Side-chain swaps in a nanobody modelled against a bacterial FCP1 homology domain-containing protein

Target, an FCP1 homology domain-containing protein: MTTLRMSTLPKTWVLDVDGTIVVHNGHLRPVGDELLPGVKEFFASLPPQDVVVLLTARKKEIGPRLEAFLTDHHIRFDTILYGMPAGERILVNDCKPSGLPTAFAINKKRDEPLSIHVVRDETL

Starting nanobody (VHH), numbered sequentially along the chain: QLQLVESGGGLVQAGGSMRLSCAASGSILGYIVGWHRQAPGKQRELVAAITNENTYYDDSVKGRFTISRDNTKNTVYLQMNSLKVEDTAVYYCARRRGRLRPVDYWGQGTQVTVSS

A model of the two together, with the target as the first chain:
């Protein structure tokens, strides 16, 4: 469980797919992809002005199957970046003049529930 | 394939209230549903939007308009209070997959006319 205290400004979410939103390599299972616990609740909590970018090592050629799965389970997104390399994913962003942090990274354990809670603080 | 049908528009005096409805022929779960408006000679602009639990309002309508949804009817509403002549426009319901995605489906529009 992770709680983030942030401003009320719209967020850009950059989310992994396998092991984060869906069971790791679920598309290779006989039963196919399956949402992880907490995913529906997380996406339901996102305001209309938030942007969702998905990152996946899955090849673009099998992308339509993933997109159909996400649609069937009511998961919204703005774009999916396919074919991501296996190494680390690094976010670099500038701080606000006040010193307020604007870059966050979360290392979630593979296939555990997605449990991120954002407290929007009008003073920030 | 999905159809969005607006209703509830018409003529109303300034200061009055009106409620618009947008009935969807299929699921709107997991999408952003928005109300846009287009006044004569102006570009279509987003007025309000709703997801499952959250809303957005343009500054020009904040405090006067309320967007809501009824999941059992696949319907989204726009309650418009304290109407101004400047609110006169054709109001369109729209669905999109994400903030930056193009609109998937537009409704036909419903005219709202606010007289002084």
């Amino acid at each position: 469980m992770t709680t983030l205290r942030m401003s009320t400004l719209p967020k850009t979410w950059v989310l992994d797919v396998d092991g984060t939103i869906v069971v790791h390599n679920g598309h290779l299972r006989p039963v196919g992809d399956e949402l992880l616990p907490g995913v529906k609740e997380f996406f339901a909590s996102l305001p209309p002005q938030d942007v969702v970018v998905l990152l996946t090592a899955r090849k673009k050629e099998i992308g339509p199957r993933l997109e159909a799965f996400l649609t069937d389970h009511h998961i919204r997104f703005d774009t999916i970046l396919y074919g991501m390399p296996a190494g680390e994913r690094i976010l670099v962003n500038d701080c606000k003049p006040s010193g307020l942090p604007t870059a966050f990274a979360i290392n979630k354990k593979r296939d555990e529930p997605l449990s991120i809670h954002v407290v929007r603080d009008e003073t920030l | 394939q999905l159809q969005l049908v607006e209703s509830g528009g018409g003529l109303v005096q300034a200061g009055g209230s009106m409620r618009l409805s947008c009935a969807a022929s299929g699921s709107i779960l997991g999408y952003i549903v928005g109300w846009h408006r287009q006044a004569p000679g102006k570009q279509r602009e987003l007025v309000a939007a709703i997801t499952n639990e959250n809303t957005y309002y343009d500054d020009s309508v904040k405090g006067r308009f309320t967007i809501s949804r009824d999941n059992t009817k696949n319907t989204v509403y726009l309650q418009m209070n304290s109407l101004k002549v400047e609110d006169t426009a054709v109001y369109y319901c729209a669905r999109r997959r994400g903030r930056l995605r193009p609109v998937d489906y537009w409704g036909q529009g419903t005219q709202v006319t606010v007289s002084s």

All structures were computed, and every effect on binding is a prediction rather than a measurement.

(1) Tyr56Gly in CDR2 and Arg101Ala in CDR3 together reduced predicted binding, so the starting nanobody remained the parent sequence. Tyr56 had rested against target Pro48 and Gln49, while Arg101 had lain against target Asp78 and hydrogen-bonded to its backbone. The small replacements hardly reached these residues, and the binder also lost packing between its Asn52 and target Ala44 and between its Arg97 and target Thr71. Reduced coverage of the two target loops probably explained the result, although neither swap was tested alone.

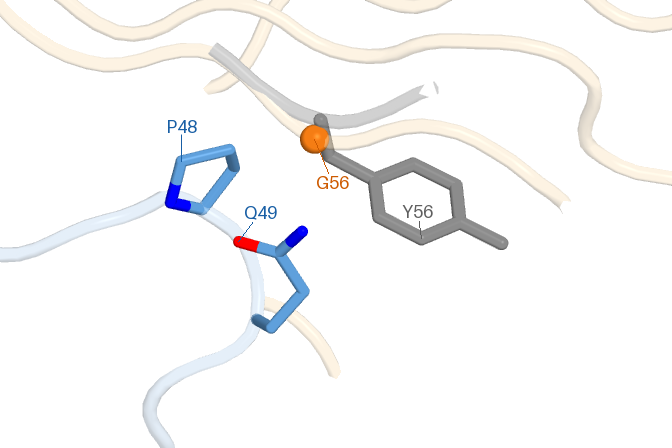
Tyr56Gly beside target Pro48 and Gln49, with the old side chain in gray, the new residue in orange and the target in blue. Each close-up shows one of several predicted models, with close polar atoms joined by dashes; the text follows the consensus of the predictions, so the two can differ.

(2) Asn54Phe in CDR2 left predicted binding essentially unchanged and was not kept. Asparagine had touched target Leu46 and Pro47, whereas phenylalanine touched Ser45 and Pro47. The larger side chain appeared to trade one neighbour for another without extending the interface.

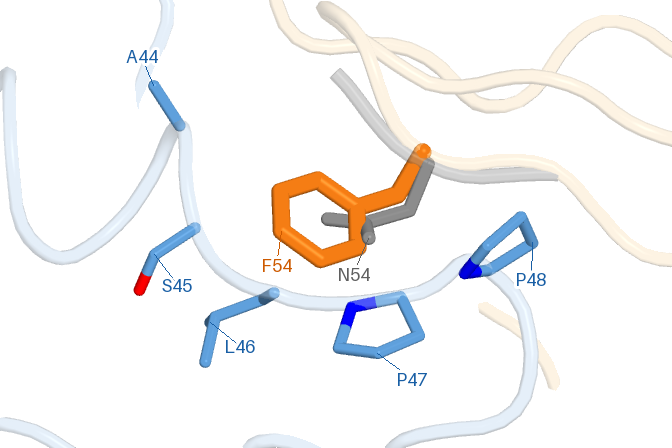
Asn54Phe beside target residues Ala44 to Pro48.

(3) Asn52Phe in CDR2 improved predicted binding, and this mutant became the parent sequence. Asparagine had contacted only target Ala44, in a helix. The phenyl ring kept that contact and also reached target His74, in a loop. A nonpolar ring plausibly suited the alanine methyl group better than a polar amide did.

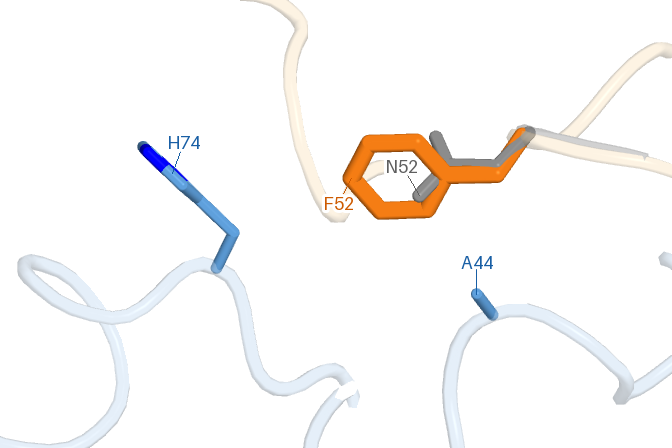
Asn52Phe with target Ala44 and His74.

(4) Asn54Val came out ahead in the prediction and was carried forward alongside Phe52. In the parent sequence, Asn54 touched only target Pro47, but valine lay against Ser45, Leu46, Pro47 and Pro48. Its compact, branched shape seemed to fit this proline-containing stretch closely. The gain came despite lost contacts between binder Phe52 and target His74 and between binder Glu53 and target Ala44.

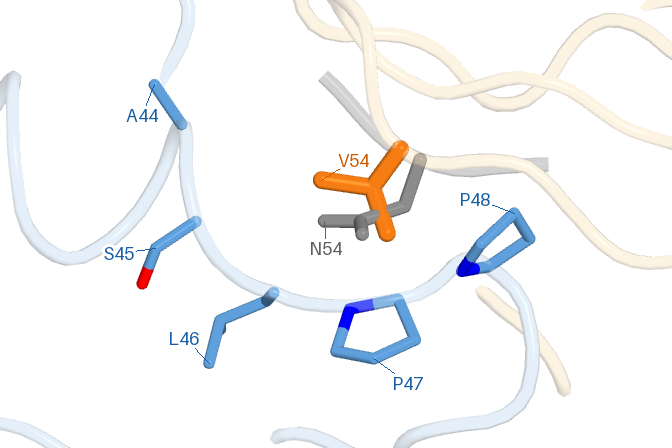
Asn54Val beside target residues Ala44 to Pro48.

(5) The mutant carrying Phe52Tyr and Val54Trp scored far below the parent sequence and was discarded. Tyr52 added contacts with target Phe43 and Arg76 and hydrogen bonds to the backbone of His74 and Arg76. Trp54 retained valine's partners, reached target Arg120 and hydrogen-bonded to the backbone of target Ser45. Only the packing of binder Ala49 against target Pro48 was lost, so the contacts did not explain so large a drop.

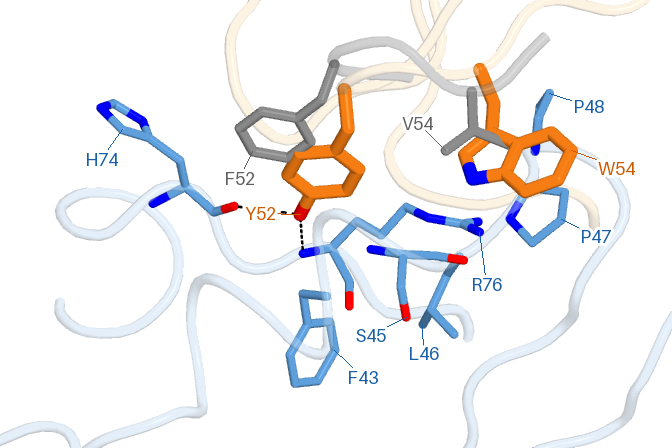
Phe52Tyr and Val54Trp with target Phe43, Ser45 to Pro48, His74 and Arg76.

(6) Arg99Leu in CDR3 was predicted to be harmful and was not adopted. Like arginine, leucine contacted target Gln49 and Val51 and hydrogen-bonded through its own backbone to target Asp78. Binder Thr51 also gained a contact with target Arg76. These contacts gave no reason for the decline, although removing a positive charge near the acidic Asp78 may have contributed.

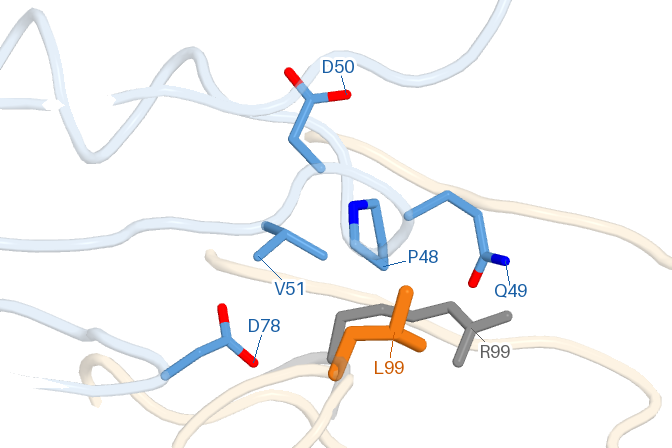
Arg99Leu with target Pro48 to Val51 and Asp78.

(7) Ile50Phe in CDR2, combined with Arg99His, gave a much poorer predicted binder, and the parent sequence stood. Ile50 had only grazed target Pro48, while Arg99 had engaged target Gln49, Val51 and Asp78. The mutant could not be placed reliably on the target, leaving its contacts unknown. Added bulk at position 50, loss of the arginine, or both could have been responsible.

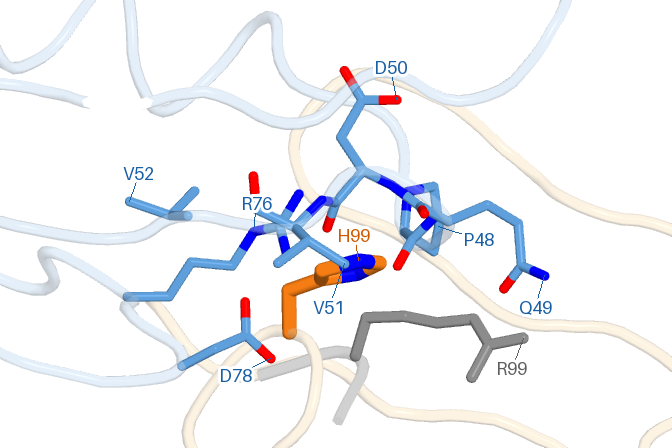
Arg99His, overlaid on the pose of the parent sequence, with target Pro48 to Val52, Arg76 and Asp78.

(8) With Leu29Gln in CDR1 and Val54Trp, predicted binding was greatly reduced, and neither swap was retained. Gln29 preserved both leucine's packing and its backbone hydrogen bond with target His74. Trp54 again reached target Arg120 and bonded to the Ser45 backbone, but this time lost Pro48, while binder Glu53 regained target Ala44. Tryptophan's presence here and in mutant 5 suggested that it was too bulky for the site, although a second swap accompanied it in both cases.

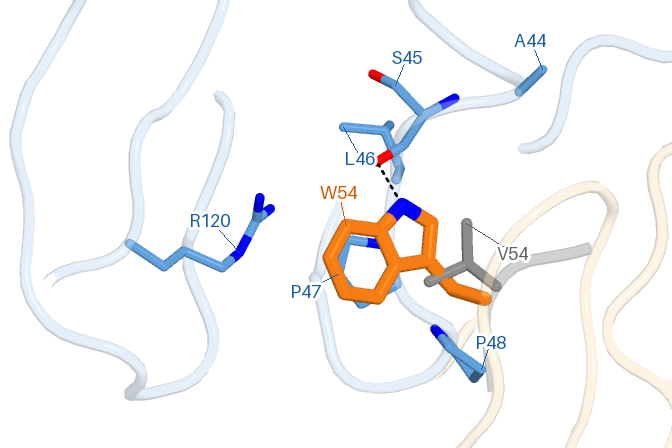
Val54Trp with target Ala44 to Pro48 and Arg120.

(9) Phe52Ile came out behind in the prediction, so phenylalanine stayed. Both side chains touched target Ala44, and binder Glu53 also did so in the mutant, so no lost partner accounted for the difference. Hydrophobicity alone was apparently insufficient, and a flat ring may have covered this part of the helix better than a branched chain.

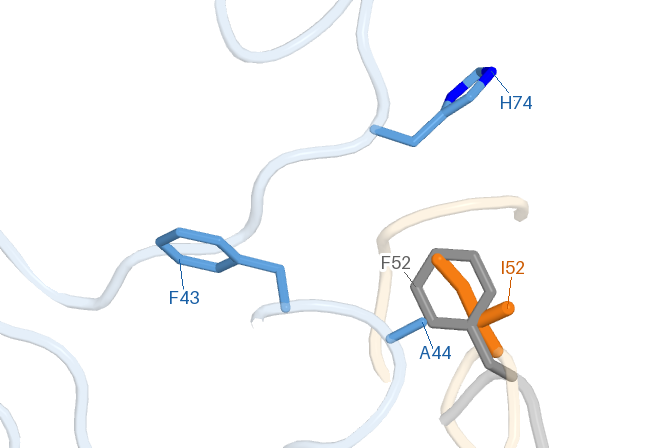
Phe52Ile with target Phe43, Ala44 and His74.

(10) Thr51Phe in CDR2 and Gly98Val in CDR3 were jointly predicted to be very harmful and were dropped. Thr51 had sat against target Pro48, and Gly98 had made only glancing contact with target Phe77 and Asp78. No trustworthy arrangement of the mutant complex emerged. Both swaps added volume, making crowding or an altered loop shape plausible, but their effects could not be separated.

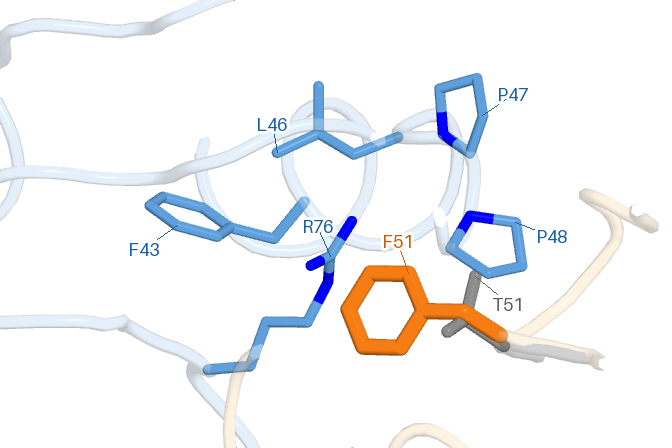
Thr51Phe, overlaid on the pose of the parent sequence, with target Phe43, Leu46 to Pro48 and Arg76.

(11) Arg97Tyr in CDR3 was predicted to be harmless but offered no clear gain, and it was not kept. Tyrosine reproduced arginine's hydrogen bonds to target Thr71 and the Ile75 backbone, as well as its packing against Thr71 and Phe77. It additionally touched target Arg76, and binder Arg101 gained a hydrogen bond to the backbone of target Phe77. A positive charge therefore seemed dispensable at position 97.

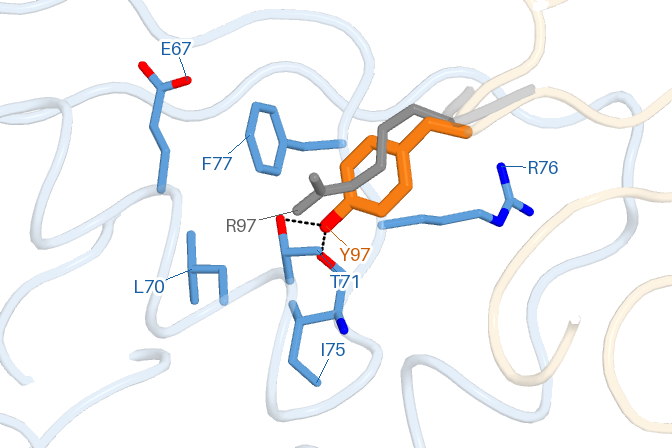
Arg97Tyr with target Glu67, Leu70, Thr71 and Ile75 to Phe77.

(12) Leu100Val and Arg101Glu, both in CDR3, put the mutant far behind in the prediction and were rejected. Val100 kept leucine's packing and backbone hydrogen bond with target Asp78 but no longer reached target Val51. Glu101 still lay against Asp78, now placing one acidic side chain near another. Binder Arg97 also lost its packing against target Thr71 and its bond to the Ile75 backbone. Charge repulsion and lost nonpolar contact may both have contributed.

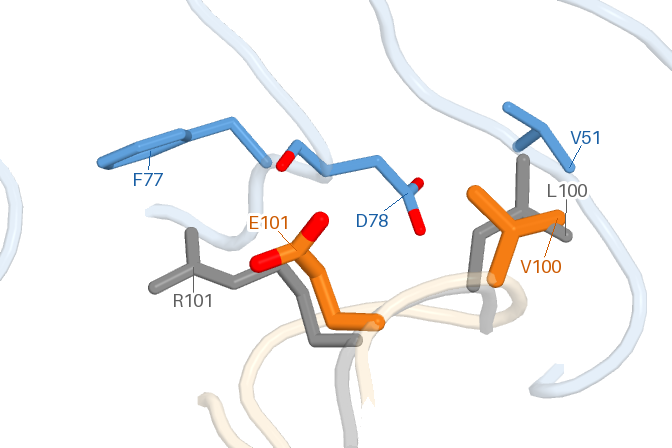
Leu100Val and Arg101Glu with target Val51, Phe77 and Asp78.

(13) Arg97Leu with Gly98Ser gave a better predicted binder, which became the parent sequence. Leu97 gave up arginine's hydrogen bonds to target Thr71 and the Ile75 backbone and settled against Arg76 and Phe77. Where glycine had scarcely met the target, Ser98 contacted target Arg76, Phe77 and Asp78 and hydrogen-bonded to both charged residues. Binder Arg101 also gained a bond to the backbone of target Phe77. A small hydroxyl side chain plausibly suited this polar spot, but the improvement could be assigned only to the pair.

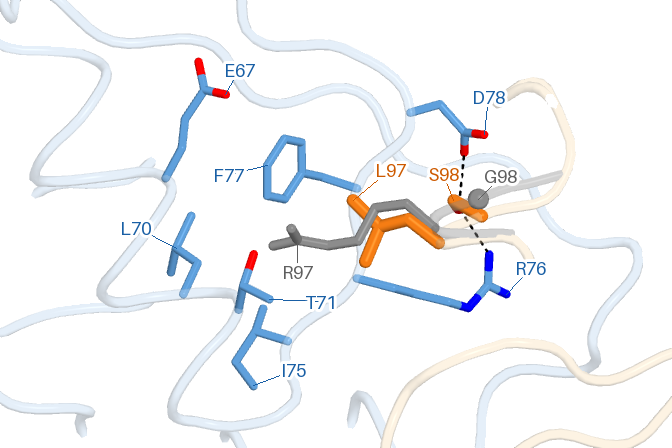
Arg97Leu and Gly98Ser with target Glu67, Leu70, Thr71 and Ile75 to Asp78.

(14) The Val54Phe mutant scored below the parent sequence, and valine was retained. The ring reached target Ala44 and kept Ser45 and Pro47, but lost Leu46 and Pro48. This agreed with mutant 2, in which phenylalanine had been no better than asparagine, and suggested that a compact fit mattered more here than a large hydrophobic surface.

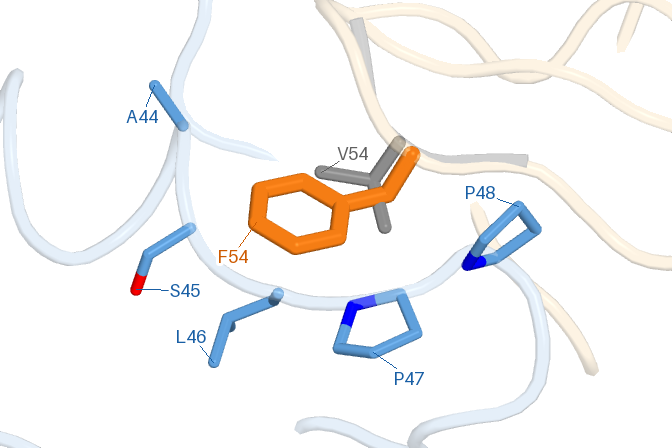
Val54Phe beside target residues Ala44 to Pro48.

(15) Phe52Gly together with Ser98Gly reduced predicted binding, leaving the parent sequence in place. Gly52 made little contact with target Ala44, and Gly98 lost serine's hydrogen bonds and nearly all its contact with target Arg76 to Asp78. Elsewhere, binder Thr51 bonded to the backbone of target Leu46, binder Leu97 reached target Thr71, and binder Arg101 moved its hydrogen bond from the backbone of target Phe77 to that of Asp78. These adjustments apparently did not compensate for the two missing side chains, whose separate contributions remained unresolved.

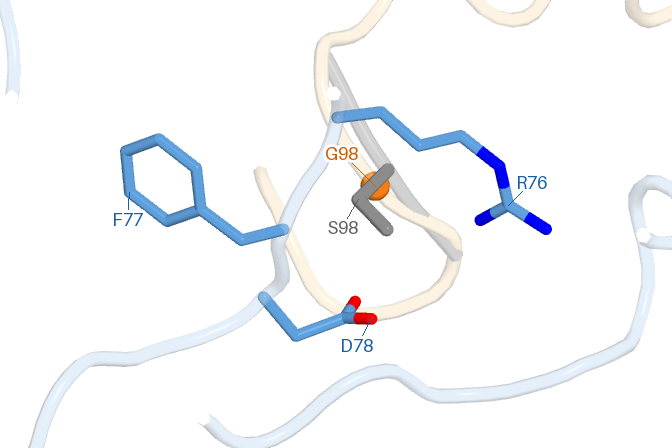
Ser98Gly with target Arg76, Phe77 and Asp78.

(16) Tyr56Phe scored about level with the parent sequence and was not carried forward. Either ring lay against target Pro48 and Gln49. The tyrosine hydroxyl thus appeared to add little, consistent with the general tendency of aromatic faces to stack against proline.

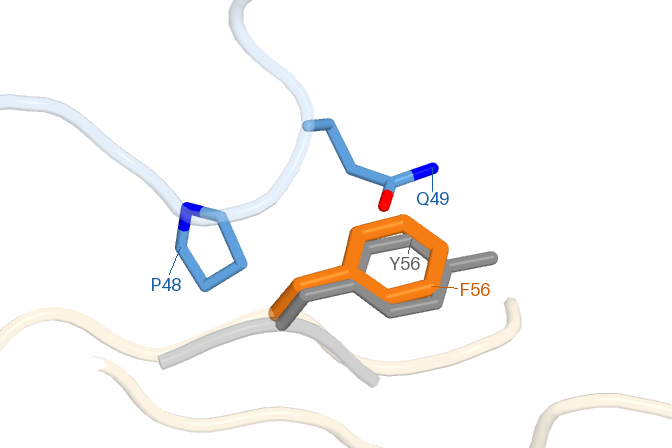
Tyr56Phe with target Pro48 and Gln49.

The best design overall was mutant 13, which carried Asn52Phe, Asn54Val, Arg97Leu and Gly98Ser. It was a far better predicted binder than the starting nanobody, and its interface was modelled with confidence.

Final sequence: QLQLVESGGGLVQAGGSMRLSCAASGSILGYIVGWHRQAPGKQRELVAAITFEVTYYDDSVKGRFTISRDNTKNTVYLQMNSLKVEDTAVYYCARRLSRLRPVDYWGQGTQVTVSS

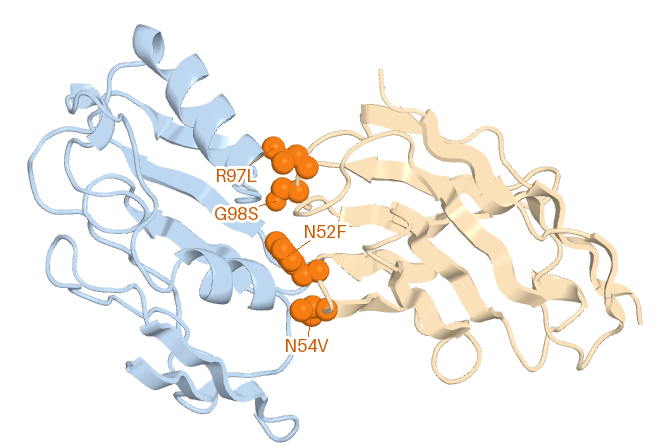
The whole final complex, with the target in pale blue, the binder in pale orange and the side chains that differ from the start as orange spheres.

Along target Ala44 to Gln49, the predictions favored nonpolar CDR2 side chains of particular shapes. These were phenylalanine at binder position 52 against target Ala44, compact valine at 54 along target Ser45 to Pro48, and either tyrosine or phenylalanine at 56 against target Pro48 and Gln49. Binder Ile32, Ala49 and Thr51 also gathered around target Pro48, while binder Leu29 contacted target His74.

At target Arg76 to Asp78, the predictions favored CDR3 leucine at 97 paired with a small, hydrogen-bonding serine at 98. They also favored keeping binder Arg99, Leu100 and Arg101, which supplied backbone hydrogen bonds and positive charge around target Asp78 and covered target Val51.

The single swaps to avoid in the binder, as modelled, were isoleucine at 52, phenylalanine in place of valine at 54, and leucine at 99. Paired swaps argued less directly against tryptophan at 54, added bulk at 50, 51 or 98 (beyond serine), a shorter side chain at 100 with an acid at 101, and trimming back both 56 and 101. Additional contacts alone did not ensure better predicted binding.